Scientist: The target is an archaeal PRC-barrel domain-containing protein, with this sequence: MAKDEPIKSKALFNKVVITNKGYRLGDVDNIIFVVQTGELIKLVLTNQSAYAINLDLEKENGKSVIPYNTIINVGDYIIVDEQKLKEKIF

The starting binder is a nanobody: EVQLVESGGGLVQPGGSLRLSCAASGRTSSIYRTGWFRQAPGQEREFVALINLGTSFTDYSDSAKGRFTISRDNAKNTVYLQMNSLKPEDTGVYFCAAKDPFSPTPAYWGQGTQVTVSS

This is the structural model for those sequences.
């Protein structure tokens, strides 16, 4: 895949979200973005792990969310910076 | 509002131990998450440890795992950070933060306590 090719938003759905230490957080259920700019701001999770539940992440409409700026990489998995995630919940 | 006061910092040799305290006062029944952060000169403030007081869930940064322990004493409205096997790279100002995870309001922060690890 050419590195400058855009990724369709549908390709993000159902990807497994894990931390850079290998802990599963959940699966992508939805995305939240600013319509005017196209800026992605949050991923919405489903099927949360016990670890994600224990962190008591921020909620949108009852579902846990991950700030986009904690994402390190999007491939077969979505990789999140665990330390940054733990900082962002303060 | 909530006020947080850190104490227990000081000068210690490498391999030594310190116990930091974060005493909370004011409207403390509204906070369920407490954390420790640290900041060395010229560095960004970084996460060290957290405890969710309702569940007693704890978690740590990579640098803290296995050496530091966060704990609480609800009777004293105090959260502790036991720091063992201290290294020079642990030097910095240590801050506690308290958060109501059910509220969008910012966390409360203490003034900090200095920890210096030096031979």
């Amino acid at each position: 895949m050419a590195k400058d090719e855009p990724i369709k938003s549908k390709a993000l759905f159902n990807k497994v979200v894990i931390t850079n230490k290998g802990y599963r957080l959940g699966d992508v259920d939805n995305i939240i973005f600013v319509v005017q700019t196209g800026e992605l701001i949050k991923l919405v999770l489903t099927n949360q792990s016990a670890y994600a539940i224990n962190l008591d992440l921020e909620k949108e409409n009852g579902k846990s969310v991950i700030p986009y700026n904690t994402i390190i990489n999007v491939g077969d998995y979505i990789i999140v910076d665990e330390q940054k995630l733990k900082e962002k919940i303060f | 509002e909530v006020q947080l006061v850190e104490s227990g910092g000081g000068l210690v040799q490498p391999g030594g131990s310190l116990r930091l305290s974060c005493a909370a006062s004011g409207r403390t029944s509204s906070i369920y998450r407490t954390g420790w952060f640290r900041q060395a000169p010229g560095q960004e403030r970084e996460f060290v440890a957290l405890i969710n007081l309702g569940t007693s869930f704890t978690d740590y940064s990579d640098s803290a795992k296995g050496r530091f322990t966060i704990s609480r004493d609800n009777a004293k409205n105090t959260v502790y950070l036991q720091m063992n096997s201290l290294k020079p790279e642990d030097t910095g100002v240590y801050f506690c933060a308290a958060k109501d995870p059910f509220s969008p309001t910012p966390a409360y922060w203490g003034q900090g306590t200095q920890v210096t690890v030096s031979s």

How does it sit?

Colleague: Every structure and binding effect here is a computational prediction, not a measurement. Numbering runs sequentially along each chain, with no antibody scheme.

The target's Phe90 lies against binder residues Arg33, Phe37, Leu50, Ala97, Lys99 and Ala107, drawn from the framework and all three CDR loops. The binder's Phe47 rests on the target's helical Gln83, Lys86 and Glu87, while binder Asp59 and Asp62 form salt bridges with target Lys86 and Lys21, respectively.

Scientist: The first step changes the binder's Thr34, in CDR1, which grazes target Phe90. How would Thr34 to Gly change engagement?

Colleague: Predicted engagement is about the same, so the starting design remains the reference, the best so far. Glycine also grazes Phe90, suggesting the threonine side chain adds little.

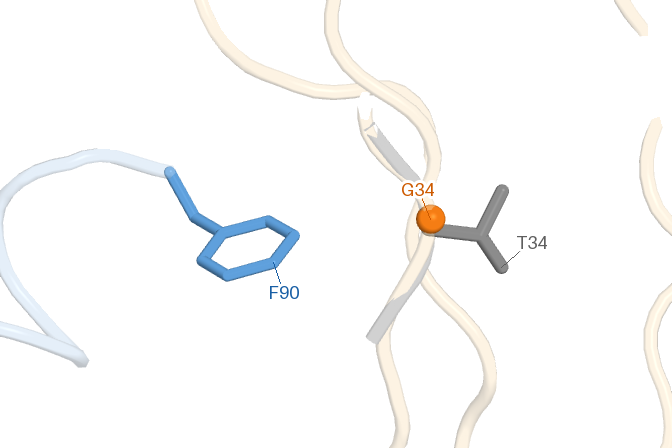
Thr34 to Gly by target Phe90, with the old side chain gray, the new orange and the target blue. These views use one predicted model apiece and draw its polar contacts as dashes; the text follows the consensus of the predictions, so the two can differ.

Scientist: In CDR2, Asn52 hydrogen-bonds to the backbone of target Asn54. Characterise the outcome of Asn52 to Glu with Thr34 to Tyr.

Colleague: Greatly impaired predicted binding, with no reliable pose. Glutamate may lose that hydrogen bond, or tyrosine may crowd the loop.

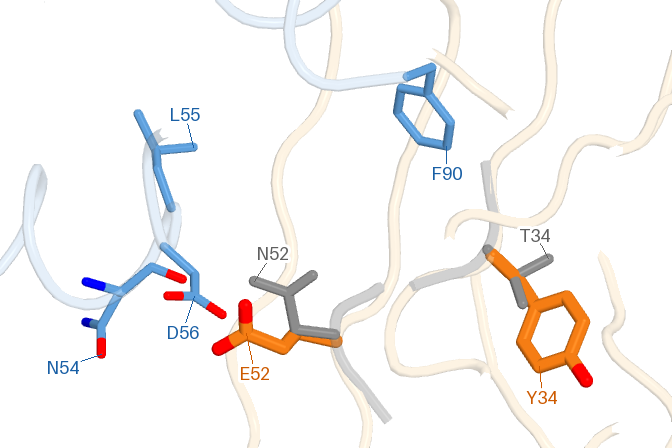
Asn52 to Glu and Thr34 to Tyr, overlaid on the reference pose by target Asn54, Leu55, Asp56 and Phe90.

Scientist: CDR1's Gly35 only brushes target Phe90. How would Gly35 to Asp change the interaction?

Colleague: It is predicted to weaken it sharply, leaving the placement uncertain. Burying a charge near that aromatic ring is probably costly.

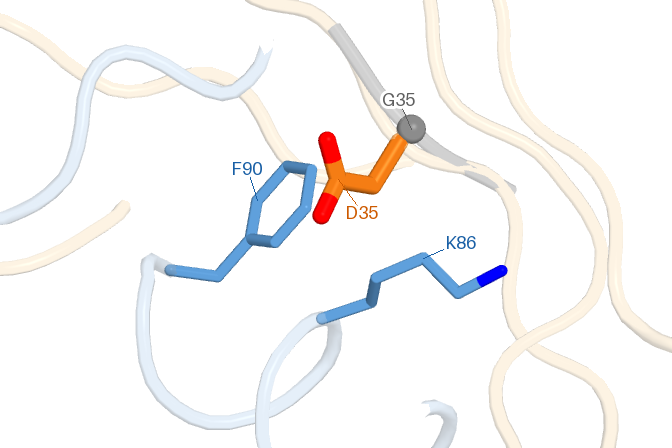
Gly35 to Asp, overlaid by target Lys86 and Phe90.

Scientist: Does binding survive Gly35 to Tyr intact, at the same spot?

Colleague: No, modelled binding weakens greatly, and no clear pose emerges. Since both charged and aromatic replacements suffer, space may be the limit.

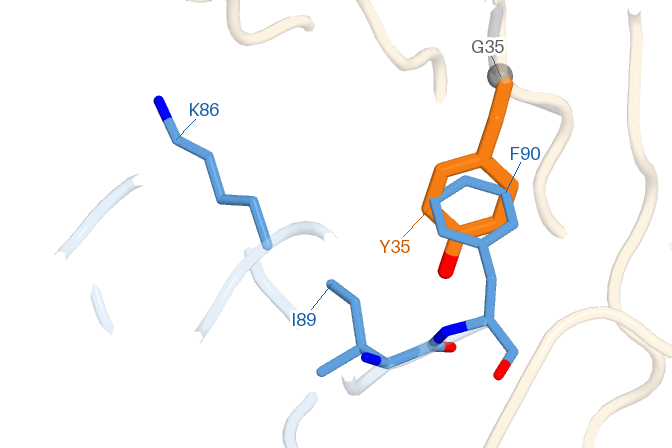
Gly35 to Tyr, overlaid by target Lys86, Ile89 and Phe90.

Scientist: Back at the binder's Thr34, on the fringe of target Phe90, does Thr34 to Ile impair binding?

Colleague: No, it improves predicted binding and becomes the reference, so later steps carry Ile34. Isoleucine still hardly reaches Phe90, but the binder's Phe47 now packs against that ring. The benefit may be indirect, with a branched hydrophobic residue steadying the surrounding structure.

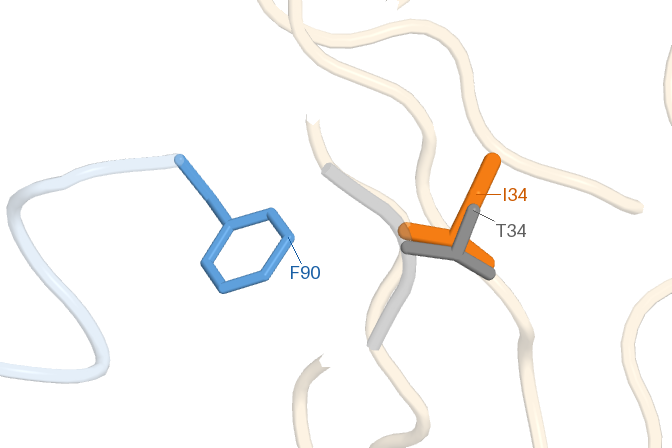
Thr34 to Ile by target Phe90.

Scientist: CDR1's Arg33 hydrogen-bonds to the target backbone at Leu55, Asp56 and Ile89, and leans on Ile89 and Phe90. CDR2's Phe57 covers target Tyr51, Asn54 and Leu55. Is the variant with Arg33 to Phe and Phe57 to Leu stronger than the reference?

Colleague: No, it is predicted to be far weaker, without a dependable pose. Phenylalanine cannot supply arginine's hydrogen bonds, and leucine offers less surface, so either could be responsible.

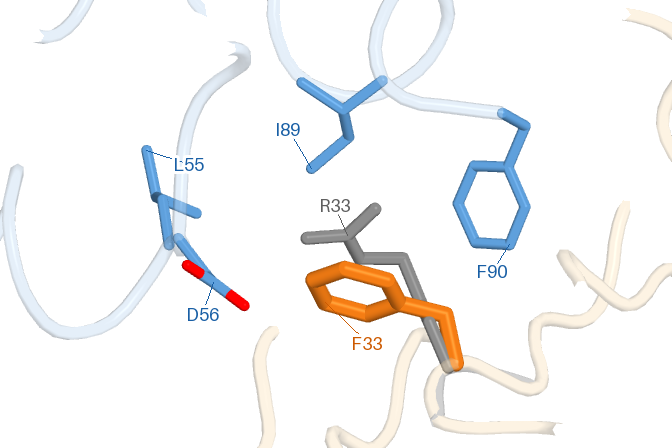
Arg33 to Phe, overlaid by target Leu55, Asp56, Ile89 and Phe90.

Scientist: At those same positions, how would Arg33 to Glu with Phe57 to Ile change engagement?

Colleague: It greatly weakens computed engagement, and the contacts are unresolved. Glutamate probably suits backbone carbonyl oxygens poorly, though losing the aromatic ring may also matter.

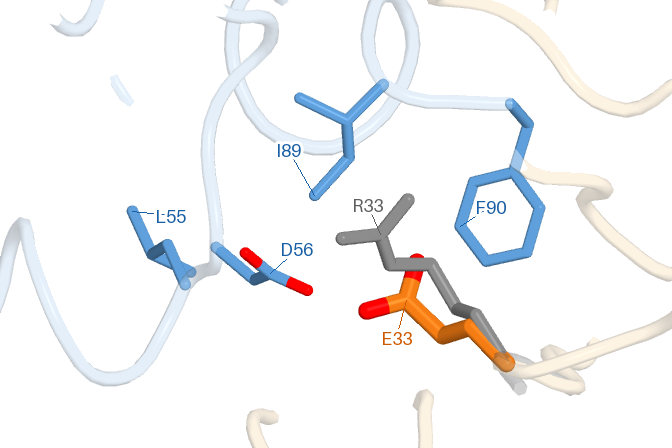
Arg33 to Glu, overlaid by target Leu55, Asp56, Ile89 and Phe90.

Scientist: CDR3's Ala107 sits against target Phe90. Characterise the outcome of Ala107 to Val.

Colleague: Severely impaired binding is expected, with no settled placement. Valine is also hydrophobic, so its branched shape may be what fits badly.

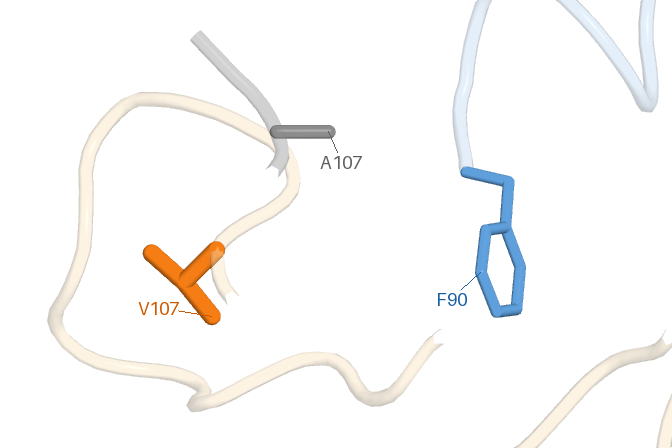
Ala107 to Val by target Phe90.

Scientist: CDR2's Leu50 contacts target Lys86 and Phe90, and CDR3's Lys99 lies against that same ring. How would Leu50 to Tyr with Lys99 to Arg change the interaction?

Colleague: It would weaken it greatly, according to the prediction, which gives no firm pose. Both substitutions add bulk and could crowd Phe90.

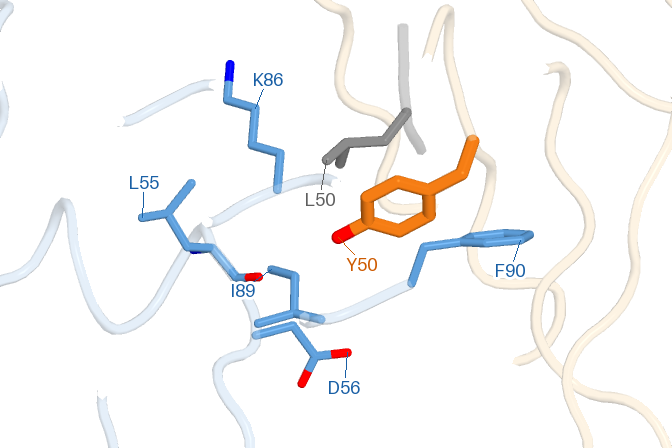
Leu50 to Tyr by target Leu55, Asp56, Lys86, Ile89 and Phe90.

Scientist: Does binding survive Arg33 to Tyr with Ala107 to Trp, replacing two binder residues that touch target Phe90?

Colleague: No, predicted binding falls steeply, with no trustworthy arrangement. Tyrosine is unlikely to reproduce arginine's backbone bonds, and tryptophan may occupy space the target needs.

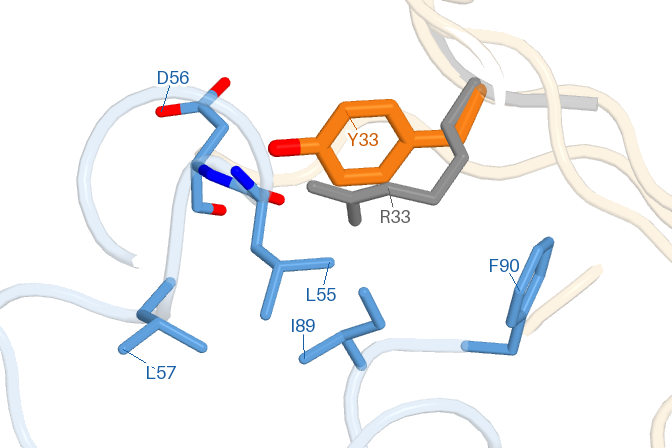
Arg33 to Tyr, overlaid by target Leu55, Asp56, Leu57, Ile89 and Phe90.

Scientist: Take the binder's Lys99 alone, alongside target Phe90. Does Lys99 to Asp impair binding?

Colleague: Yes, modelled binding is heavily impaired and the pose is uncertain. Aspartate reverses the charge and shortens the chain lying against the ring, and either might hurt.

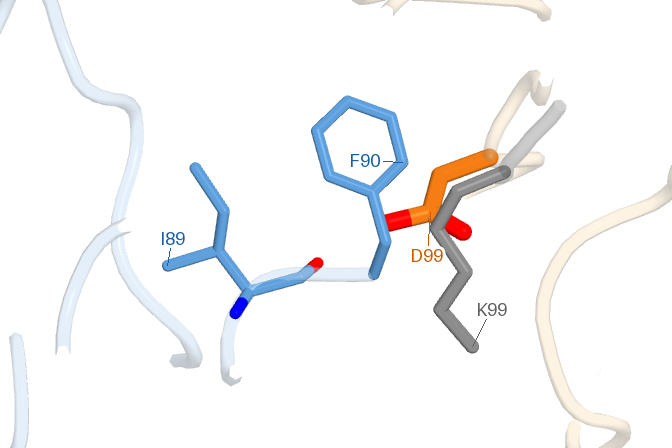
Lys99 to Asp by target Ile89 and Phe90.

Scientist: With a longer acid there, is the Lys99 to Glu variant stronger than the reference?

Colleague: No, far weaker in the prediction, again without a clear placement. The extra length brings no rescue, suggesting that negative charge is unwelcome here.

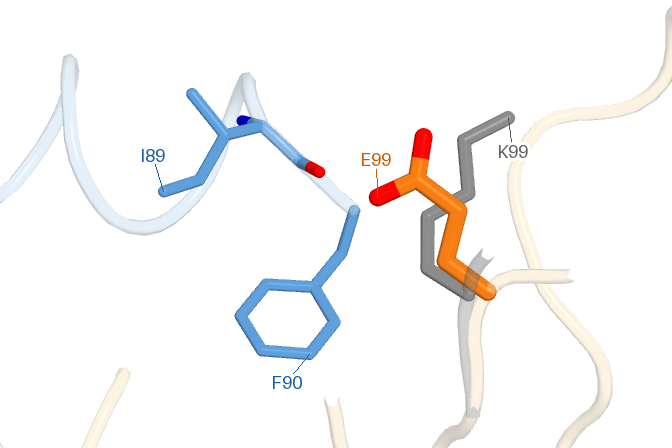
Lys99 to Glu, overlaid by target Ile89 and Phe90.

Scientist: CDR2's Asp59 hydrogen-bonds to target Tyr51 and pairs with Lys86, though near the target's like-charged Glu82. How would Asp59 to Gln change engagement, combined with Arg33 to Phe at the backbone contact?

Colleague: It weakens predicted engagement drastically, leaving no reliable contacts. Glutamine would give up the salt bridge, but losing Arg33 could also explain the result.

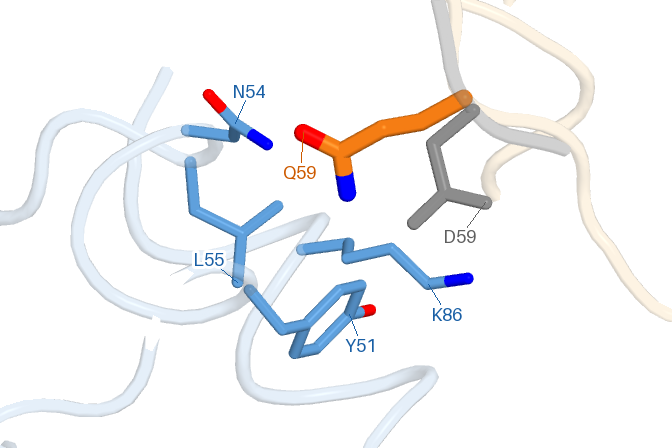
Asp59 to Gln, overlaid by target Tyr51, Asn54, Leu55 and Lys86.

Scientist: Binder Gly35 skims target Phe90, while binder Leu50 presses against it. Characterise the outcome of Gly35 to Tyr with Leu50 to Ile.

Colleague: Greatly impaired computed binding, with the pose undetermined. The tyrosine is damaging alone in an earlier step, so this says little about isoleucine.

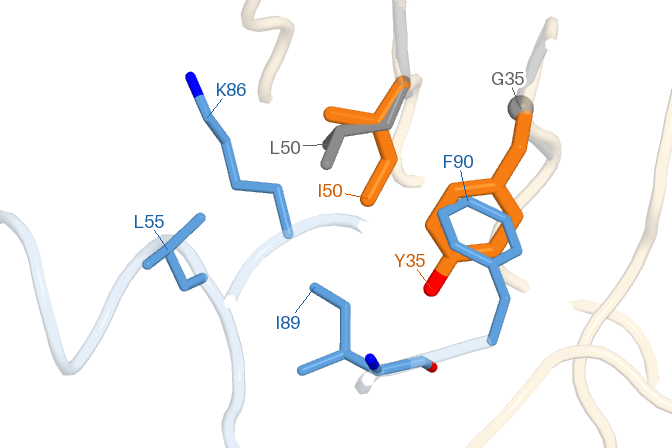
Leu50 to Ile and Gly35 to Tyr, overlaid by target Leu55, Lys86, Ile89 and Phe90.

Scientist: In the reference, binder Asn52 bonds to the backbone of target Asn54 and Leu55, and binder Lys99 still meets target Phe90. How would Asn52 to Ile with Lys99 to Tyr change the interaction?

Colleague: It is expected to weaken it severely, and no convincing pose appears. Isoleucine's side chain cannot hydrogen-bond, and tyrosine removes a positive charge. Both may contribute.

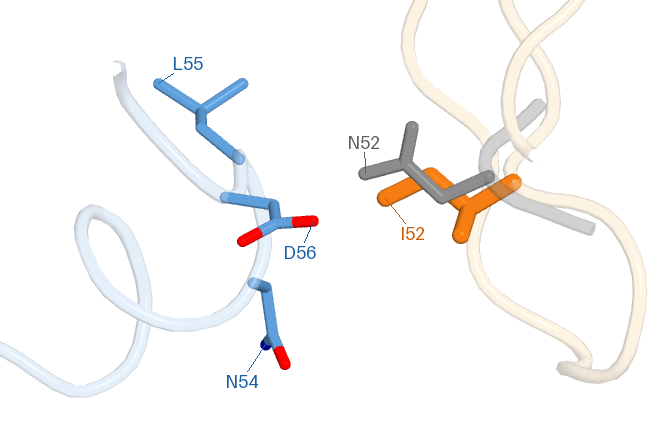
Asn52 to Ile, overlaid by target Asn54, Leu55 and Asp56.

Scientist: CDR3's Ala97 also touches target Phe90. Does binding survive Ala97 to Gln together with Asn52 to Thr?

Colleague: No, it is modelled as much weaker, with no secure placement. Glutamine may be too large and polar beside the ring, or threonine too short to reach the target backbone.

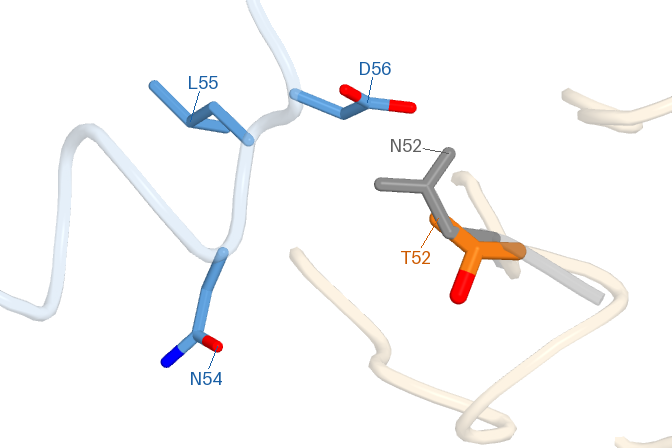
Asn52 to Thr, overlaid by target Asn54, Leu55 and Asp56.

Scientist: Binder Ile34 grazes target Phe90, and binder Ala107 rests on it. Does Ile34 to Glu with Ala107 to Ser impair binding?

Colleague: Yes, predicted binding is badly impaired, and the geometry is unclear. Both substitutions replace hydrophobic groups with polar ones, which may unsettle the local packing.

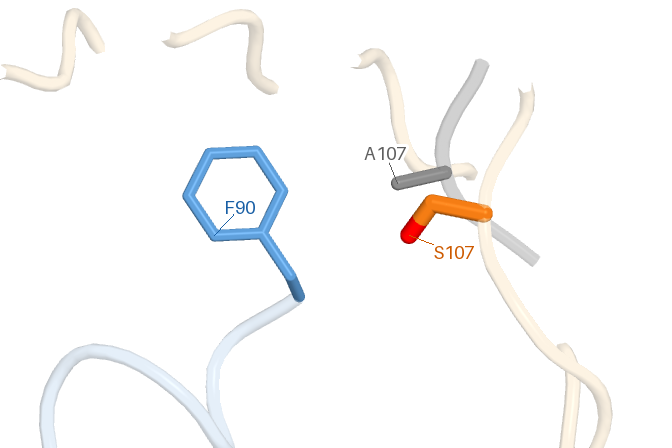
Ala107 to Ser by target Phe90.

Scientist: Next come Gly35 to Ala, at the edge of target Phe90, and Asp59 to Gly, at the contact with target Tyr51 and Lys86. Is this variant stronger than the reference?

Colleague: No, it is computed to be far weaker and cannot be placed reliably. Even a methyl group might crowd position 35, or losing aspartate's polar contacts might dominate.

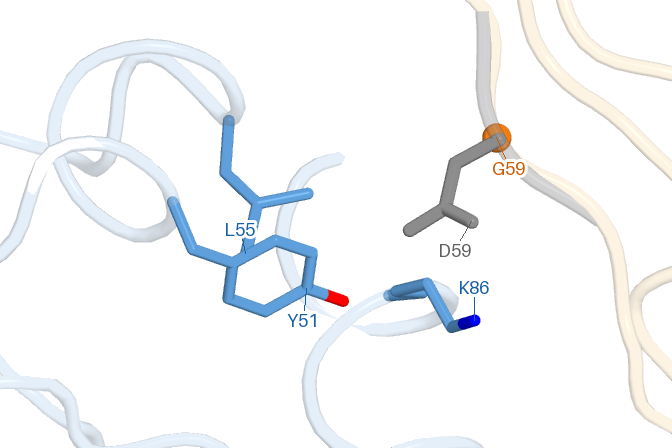
Asp59 to Gly, overlaid by target Tyr51, Leu55 and Lys86.

Scientist: In CDR3, Pro101 just reaches target Asp56, while Ala107 contacts target Phe90. How would Pro101 to Tyr with Ala107 to Pro change engagement?

Colleague: It strengthens predicted engagement, and this becomes the reference. Tyr101 makes no consistent target contact, while Pro107 keeps the packing against Phe90. The binder's Lys99 gains a hydrogen bond to that residue's backbone, and its Lys65 comes near the like-charged target Lys86, a possible cost. The loop may be better shaped, but neither substitution can be credited alone.

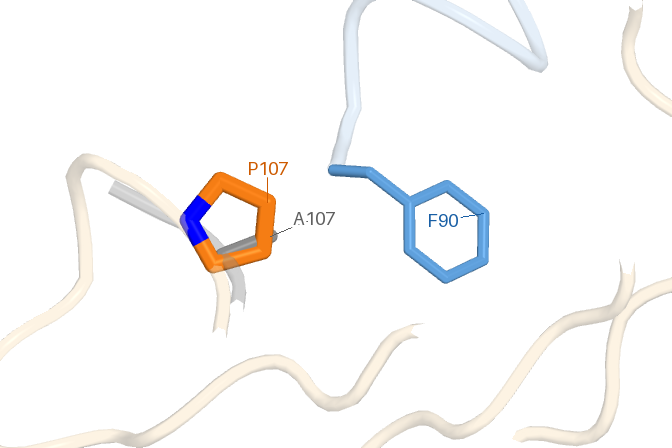
Ala107 to Pro by target Phe90.

Scientist: Which design is best overall?

Colleague: The one carrying Thr34 to Ile, Pro101 to Tyr and Ala107 to Pro: EVQLVESGGGLVQPGGSLRLSCAASGRTSSIYRIGWFRQAPGQEREFVALINLGTSFTDYSDSAKGRFTISRDNAKNTVYLQMNSLKPEDTGVYFCAAKDYFSPTPPYWGQGTQVTVSS

It is predicted to bind better than the start, with moderate confidence in its interface. That interface also includes salt bridges from binder Lys65 to target Glu82 and from binder Lys99 to target Glu58. The latter may explain why acids fare poorly at position 99.

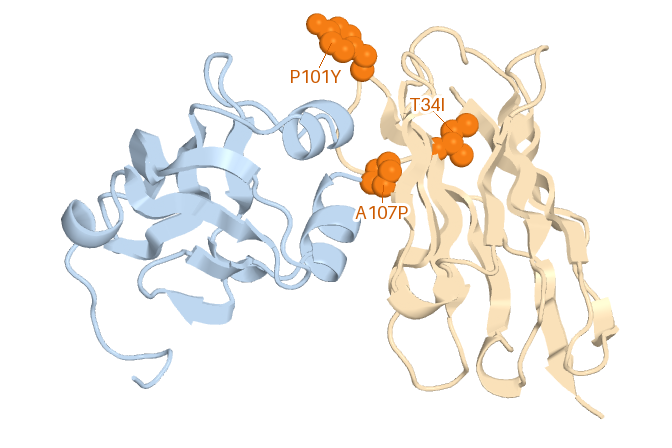
The final complex, with the target pale blue, the binder pale orange and the changed side chains as orange spheres.

Scientist: So what does this target want from a binder?

Colleague: The predictions favor a close, largely hydrophobic fit around target Phe90, supplied by the binder's aromatic Phe37 and Phe47, aliphatic Leu50, small Ala97 and long, positive Lys99. They favor glycine at binder position 35, isoleucine at 34, and Pro107 together with Tyr101.

Around that core, they favor keeping the binder's Arg33 and Asn52 for hydrogen bonds to the target backbone, its Phe57 for aromatic packing, and its Asp59 for pairing with target Lys86. Those four, like Leu50 and Ala97, change only in pairs, so their individual importance is inferred, and Phe37 and Phe47 are never varied.

The clearest things to avoid, on these predictions, are aspartate or tyrosine at binder position 35, an acid at 99, and valine at 107.